Student: How does a small protein grip a surface that combines exposed hydrophobic side chains with a strand whose backbone needs hydrogen-bond partners? That is the problem posed by this site on a resolvase/invertase-type recombinase catalytic domain-containing protein from Carbonactinospora thermoautotrophica.

The target sequence is: MVVRVGVWVCTPVFDPVELARQDGECREHATWMGWEIHAVYQDGACPPWASDPPGFRALLADLRDGKFQGVLIARPELMPQHPEVHGDLLAATSRPGRFLAFAHPPEGLTLRAVQLPSRGGVVRGRG

The starting minibinder, of 69 residues, is: GVRYELLPQPDSPRAIGFLFLRVRRSADPPDDDDPGSRDMWAFVPTEDRTEGEIEANIAYLQEVYAASR

Computed backbone of the complex, before any changes:
Amino acid sequence: MVVRVGVWVCTPVFDPVELARQDGECREHATWMGWEIHAVYQDGACPPWASDPPGFRALLADLRDGKFQGVLIARPELMPQHPEVHGDLLAATSRPGRFLAFAHPPEGLTLRAVQLPSRGGVVRGRG
Amino acid sequence: GVRYELLPQPDSPRAIGFLFLRVRRSADPPDDDDPGSRDMWAFVPTEDRTEGEIEANIAYLQEVYAASR
């Protein structure tokens, strides 16, 4: 199986340096993981109240069409603020055969973990 | 083998309603002496989801990691 991802890069205001940084972070991570990048979807100058970012909508359409399995974002802090965009992303990536991943862990990480109620393996923190 | 670790939720309102996972190959001790070690950072939604649906999402992440190089 070849893992394929669609990369989403976005900024609230026009910022080509930040867009390139997000792109580079995602490409470096995909290379590290051996993932194929199907395409990079870009929403520059997309304010937090935008409910229909065009790059995001194209990404979701291609994800629904099975062109790739996962959405790759540079950092978890870049998750969309708009409730509809946020909800659409999580709904699309929680379907069978889909995933949401990040090139970096979240900043400000605390050591609390949520244990699943099922019988899956669970490690609280790191030993 | 391929395992996952539940990470603490970030201090953010946007983090409510999902699990944050680190998917990796197990090391014992947990420090990694393989410089090519890869971590996969992922979210799994939990709001309005059954335990079975959450477990299936986690299993798929482990499958993706196993297919990664």
């Amino acid at each position: 199986m070849v893992v394929r991802v669609g990369v989403w890069v976005c900024t609230p205001v026009f910022d080509p340096v930040e867009l390139a940084r997000q792109d580079g972070e995602c490409r470096e991570h995909a290379t590290w993981m051996g993932w194929e990048i199907h395409a990079v979807y870009q929403d520059g100058a997309c304010p937090p109240w935008a409910s229909d970012p065009p790059g995001f909508r194209a990404l979701l359409a291609d994800l629904r069409d099975g062109k790739f399995q996962g959405v790759l974002i540079a950092r978890p802090e870049l998750m969309p603020q708009h409730p509809e965009v946020h909800g659409d992303l999580l709904a699309a990536t929680s379907r069978p055969g889909r995933f949401l991943a990040f090139a970096h862990p979240p900043e400000g990480l605390t050591l609390r973990a949520v244990q699943l109620p099922s019988r899956g393996g669970v490690v609280r923190g790191r030993g | 083998g391929v395992r996952y670790e539940l990470l603490p939720q970030p201090d953010s309102p946007r983090a409510i309603g999902f699990l944050f996972l680190r998917v990796r190959r197990s090391a014992d001790p947990p420090d990694d002496d393989d410089p090519g070690s890869r971590d996969m950072w992922a979210f799994v939604p939990t709001e309005d989801r059954t335990e079975g649906e959450i477990e299936a999402n986690i299993a798929y992440l482990q499958e993706v990691y196993a297919a990664s190089r």

Tutor: Every structure and outcome here is computed, not measured. Each variant is compared with the parent sequence, meaning the best design up to that point.

Student: What happens with Tyr4Val and Tyr60Glu in the binder?

Tutor: Tyr4 hydrogen-bonds to the target's Gly121 backbone, while Tyr60, on the binder's helix, lies against target Gly97, Arg98 and Phe99. The variant ranks worse and has no reliable pose. Charge beside Phe99 may be unwelcome, but either mutation could be responsible.

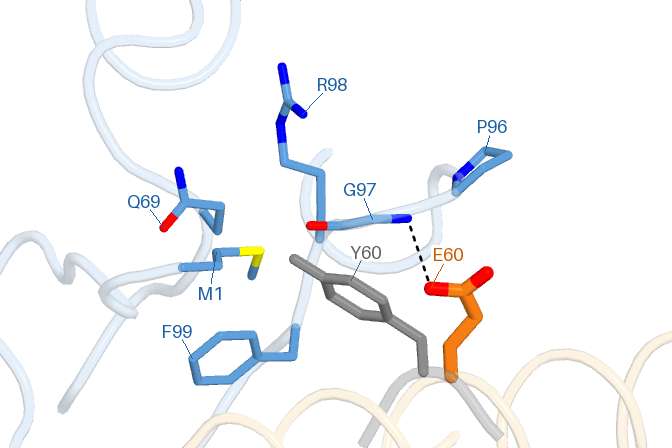
Tyr60Glu near target Gly97, Arg98 and Phe99, with the old side chain gray, the new one orange and target residues blue. These views use one predicted model apiece and draw its polar contacts as dashes; the discussion ignores those that don't recur across predictions.

Student: And Phe20Val with Gly36Lys?

Tutor: Phe20, on the binder's second strand, rests on target Pro76 and Pro106; Gly36 grazes target Trp32. The modelled interface deteriorates, leaving the placement uncertain. Valine may be too short to span the prolines, though the lysine could also contribute.

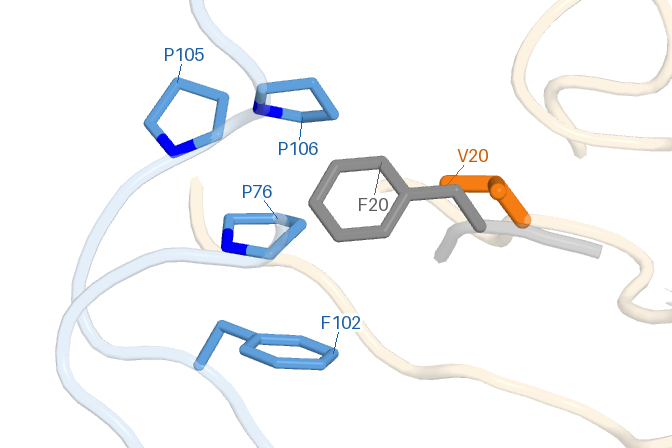
Phe20Val beside target Pro76, Phe102 and Pro106.

Student: What about Met40Gln alone?

Tutor: Met40, on the third strand, nestles against target Trp35 and Phe99. The variant is a poorer predicted binder, without a dependable pose. Glutamine is similar in length, so its polar amide is probably what clashes with this aromatic environment.

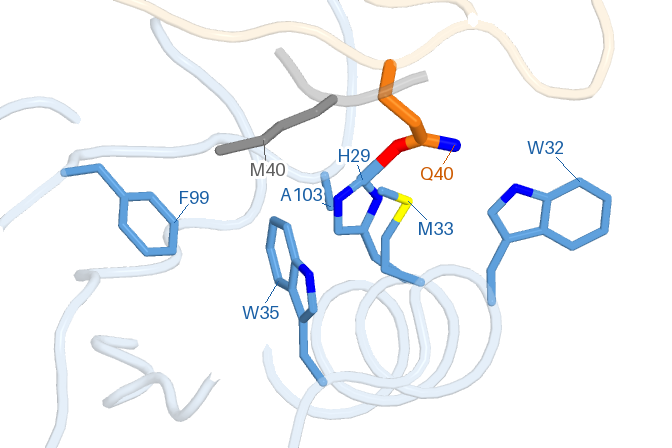
Met40Gln among target Met33, Trp35 and Phe99.

Student: How do Gln9Leu and Phe43Asp fare?

Tutor: Gln9 has no lasting contact. Phe43 pairs its backbone with target Leu100, and also touches target Pro76, Met79 and Phe102. This variant ranks far worse and cannot be placed confidently. Burying a carboxylate there is the likely cost, although it is not isolated.

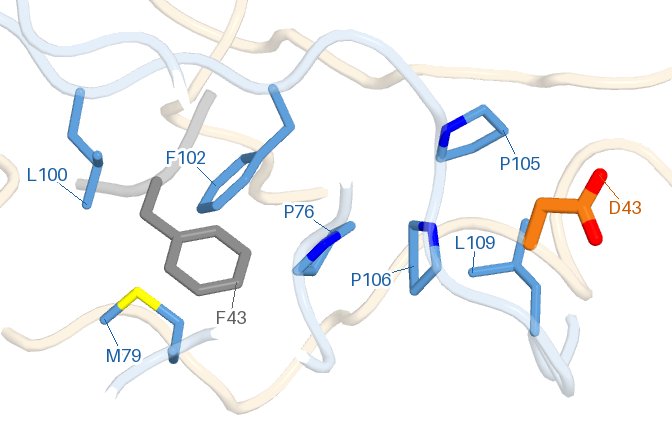
Phe43Asp overlaid on the parent's pose, near target Met79, Leu100 and Phe102.

Student: What does Leu61Val do?

Tutor: Leu61 reaches from the helix to target Phe99. The modelled interaction gets much weaker, and no trustworthy pose emerges. Valine is shorter and less suited to helices, so both reach and helix stability may suffer.

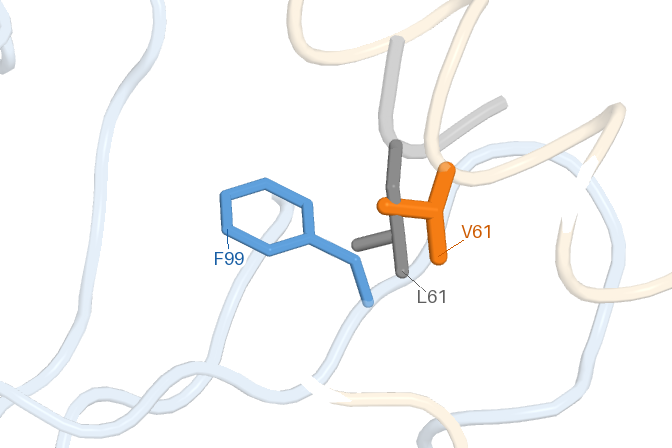
Leu61Val next to target Phe99.

Student: And Ile54Tyr, on the same helix?

Tutor: Ile54 makes no consistent target contact. The variant ranks worse. The tyrosine meets target Gly121, but the binder shifts: its Arg38 loses contacts with target Trp32 and Met33, and its Met40 exchanges target Phe99 for Met33. The gains apparently fail to repay the losses.

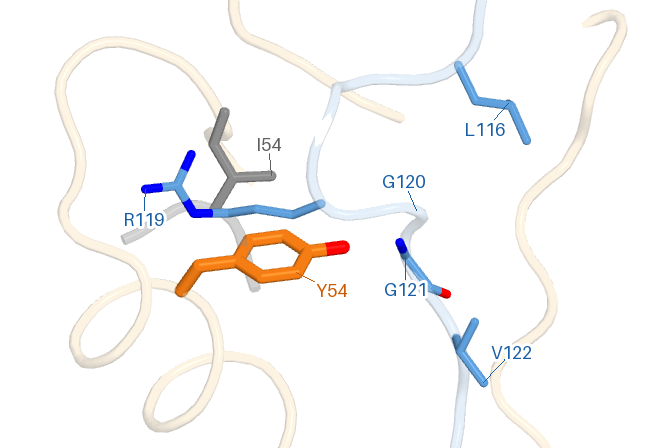
Ile54Tyr near target Leu116, Gly120 and Gly121.

Student: What about reversing a charge with Arg38Glu?

Tutor: This loop arginine leans on target Trp32 and Met33 and hydrogen-bonds to the Trp32 backbone. The modelled interface deteriorates, with no settled pose. One plausible reason is that glutamate cannot donate a hydrogen bond to a backbone carbonyl.

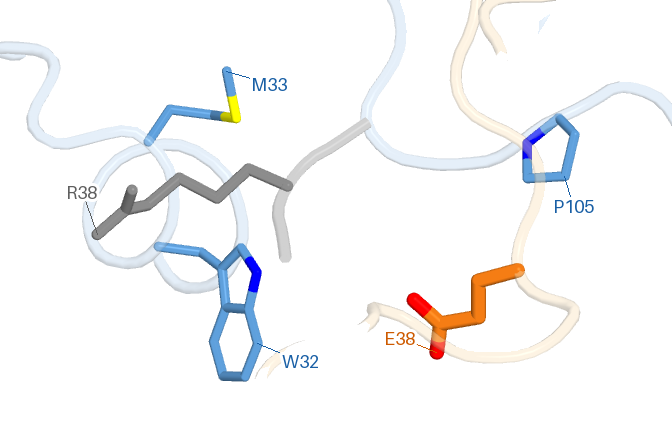
Arg38Glu overlaid on the parent's pose, beside target Trp32 and Met33.

Student: And Arg69Ile, at the binder's C-terminus?

Tutor: Arg69 shares a backbone hydrogen bond with target Met33. The modelled interaction gets weaker, and the pose is uncertain. Isoleucine has the same backbone groups, so that contact does not explain the result.

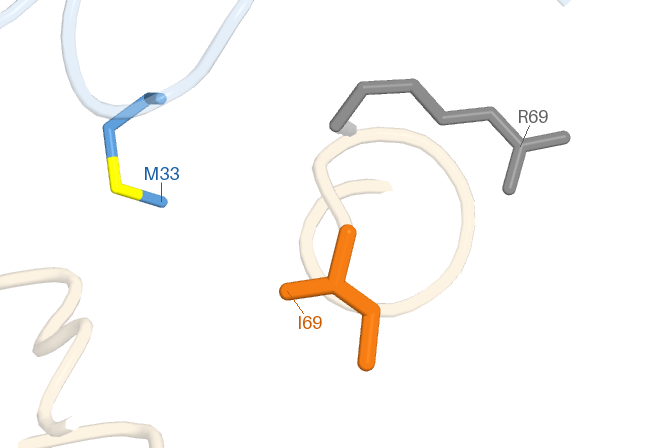
Arg69Ile beside target Met33.

Student: What comes of Ile16Arg with Tyr60Phe?

Tutor: Ile16 sits in a loop without a steady partner; Tyr60 covers target Gly97 through Phe99 and hydrogen-bonds to the Gly97 backbone. The modelled interface improves, and this becomes the parent sequence. Phe60 keeps the packing without the hydrogen bond. The pose shifts, the backbone of Arg16 bonds to target His86, and binder Phe18 gains target Met79 and Leu90. That added burial may help, but neither mutation can take sole credit.

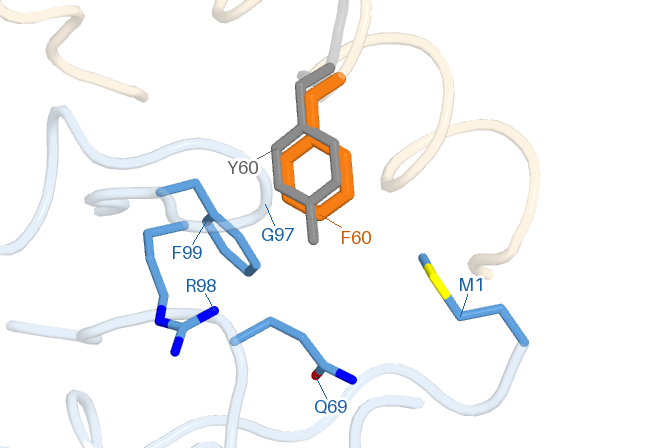
Tyr60Phe against target Gly97, Arg98 and Phe99.

Student: How about Asp39Tyr?

Tutor: Asp39, in a loop, only brushes target His29 and Met33. The variant is a better predicted binder and is carried forward. Tyrosine is just as peripheral, so its own contacts offer no explanation. The effect may be indirect, since binder Asp32 now reaches target Leu111 and binder Pro45 reaches target Thr93.

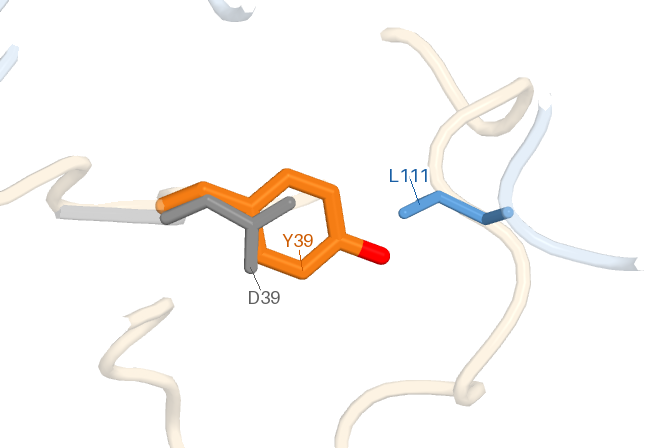
Asp39Tyr with target Leu111.

Student: And Arg22Gln with Ala67Pro?

Tutor: Arg22 skims target Leu111, and Ala67, late in the helix, touches target Met1. The modelled interface deteriorates sharply, with no reliable placement. Proline lacks the amide hydrogen a helix uses, making it the likelier culprit.

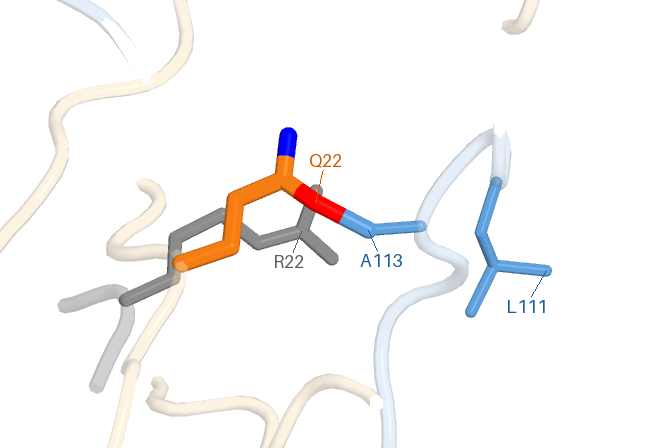
Arg22Gln near target Leu111 and Ala113.

Student: What about Leu6Val with Phe43Ala?

Tutor: Leu6 hardly meets target Val114, whereas Phe43 sits among target Pro76, Met79, Leu100 and Phe102. The variant ranks better, and both mutations enter the parent sequence. Val6 grazes target Leu116. Ala43 keeps the backbone bond to target Leu100 and still touches Phe102. Binder Leu7 and Pro8 gain target Leu109, and binder Phe18 gains target Leu89. Perhaps a small, uncharged side chain lets its neighbours settle closer, though Val6 may contribute.

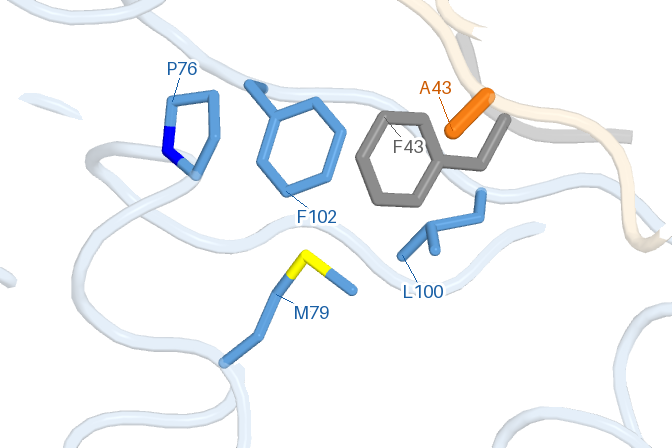
Phe43Ala among target Pro76, Met79, Leu100 and Phe102.

Student: Then what do Ala43Leu and Arg49Val give?

Tutor: Ala43 has the strand contacts just described, and Arg49 lies against target Ser94, bonding to its backbone. The result is a much poorer predicted binder. Leu43 adds hydrophobic contacts, including target Met79 and Leu90, but Val49 scarcely reaches Ser94, and binder Arg14 lets go of Met79. Lost hydrogen bonds, crowding by leucine, or both may be responsible.

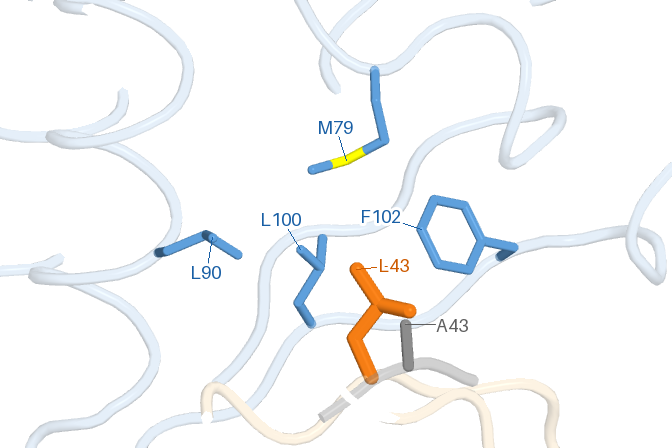
Ala43Leu among target Met79, Leu90, Leu100 and Phe102.

Student: And Pro30Leu with Trp41Phe?

Tutor: Pro30 has no regular target partner. Trp41 pairs its backbone with target Phe102 and packs against that residue, His104, Pro105 and Leu111. The modelled interaction gets weaker. Leu30 finds no partner either, while Phe41 keeps the backbone bond but loses packing with Phe102 and Leu111, suggesting that the larger ring fits better.

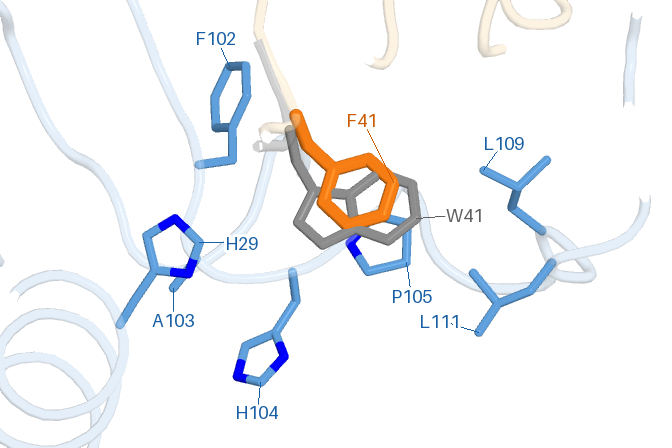
Trp41Phe beside target Phe102, His104, Pro105 and Leu111.

Student: What happens with Gly17Ile and Arg49Asn?

Tutor: Gly17 lightly touches target Leu90, and Arg49 holds target Ser94. This variant ranks far worse. Ile17 meets target Pro76 in a shifted pose, binder Pro8 and Pro10 lose target Leu109 and Pro106, and Asn49 lacks the Ser94 bond. Added bulk may displace the loop, and asparagine may be too short.

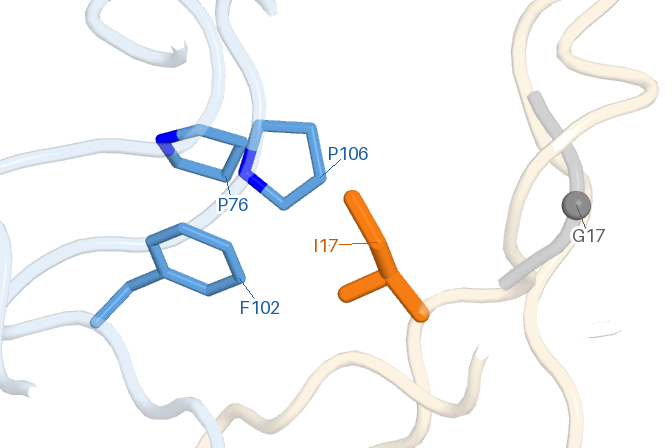
Gly17Ile near target Pro76, Phe102 and Pro106, with the old binder overlaid on the new pose.

Student: How about Asp32His with Phe60Val?

Tutor: Asp32 touches target Leu111 and bonds to its backbone; Phe60 covers target Gly97 through Phe99. The ranking is essentially unchanged, so the parent sequence stays. His32 only grazes Leu111, and Val60 retains just Gly97. The lost contacts seem dispensable here, unless the mutations offset each other.

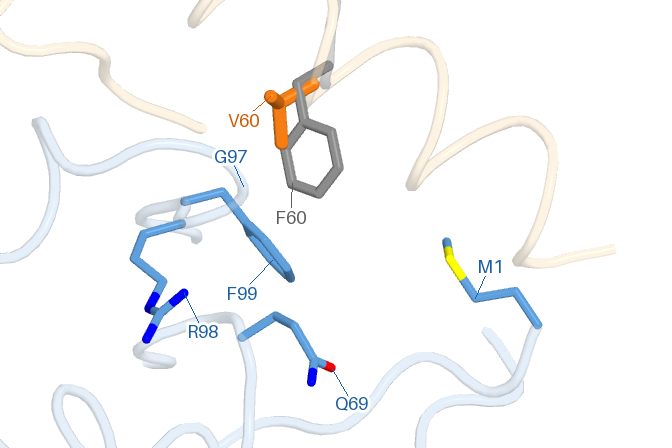
Phe60Val near target Gly97, Arg98 and Phe99.

Student: And Glu5Arg with Ser68Phe?

Tutor: Glu5 brushes target Val114, while Ser68 touches target Met33 and hydrogen-bonds to Trp35. The modelled interaction gets much weaker. Arg5 reaches target Leu116 and Phe68 lies on target Trp32 and Met33, but the Trp35 bond disappears, as does binder Arg49's bond to target Ser94. A bulky ring may suit this spot poorly, though Arg5 could share the blame.

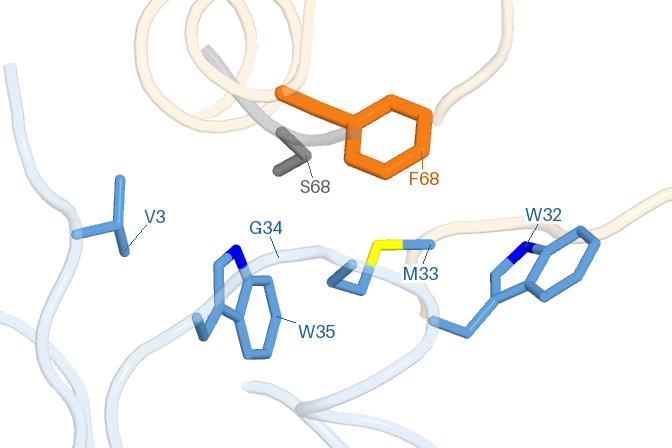
Ser68Phe beside target Trp32, Met33 and Trp35.

Student: What about Glu47Ile with Arg69Val?

Tutor: Glu47 skims target Leu90; Arg69 bonds to target Met33 through the backbone and touches Gly34. The modelled interface holds about level, and neither mutation is kept. Ile47 remains marginal and Val69 only brushes Met33. The contacts do not explain why this is tolerated when Arg69Ile, in an earlier parent, is not.

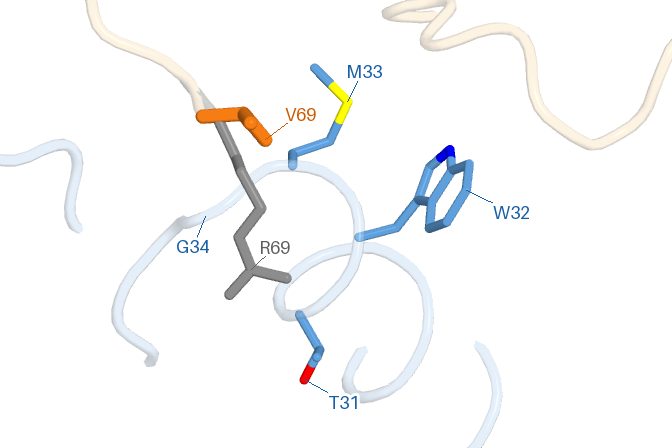
Arg69Val near target Trp32, Met33 and Gly34.

Student: Which design ranks best overall?

Tutor: The one carrying Leu6Val, Ile16Arg, Asp39Tyr, Phe43Ala and Tyr60Phe, a far better predicted binder than the start.

Its sequence is: GVRYEVLPQPDSPRARGFLFLRVRRSADPPDDDDPGSRYMWAAVPTEDRTEGEIEANIAFLQEVYAASR

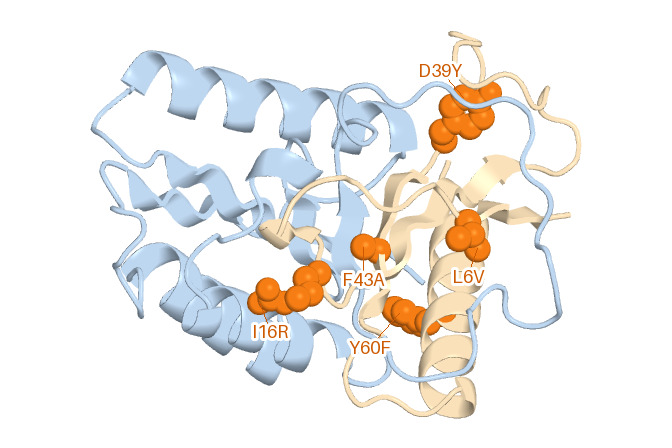
The final complex, with the target pale blue, the binder pale orange and side chains that differ from the start as orange spheres.

Student: So what does this target want from a binder?

Tutor: The predictions favor a strand that pairs through binder positions 41 and 43 with target Phe102 and Leu100, carrying methionine at 40, tryptophan at 41 and alanine at 43. Around it, binder Phe18 and Phe20 cover the hydrophobic patch near target Met79, and binder Leu61 meets target Phe99. Position 60 accepts phenylalanine or valine, and tyrosine is preferred to aspartate at 39 for unclear reasons.

At the rim, they favor binder Arg38, Arg49 and Ser68, although the evidence for the latter two, as for positions 20, 41, 43 and 60, comes from paired mutations. They argue against charged or polar groups on the hydrophobic face, proline in the helix, a shorter side chain at 61, and bulk that gains a local contact while dislodging others.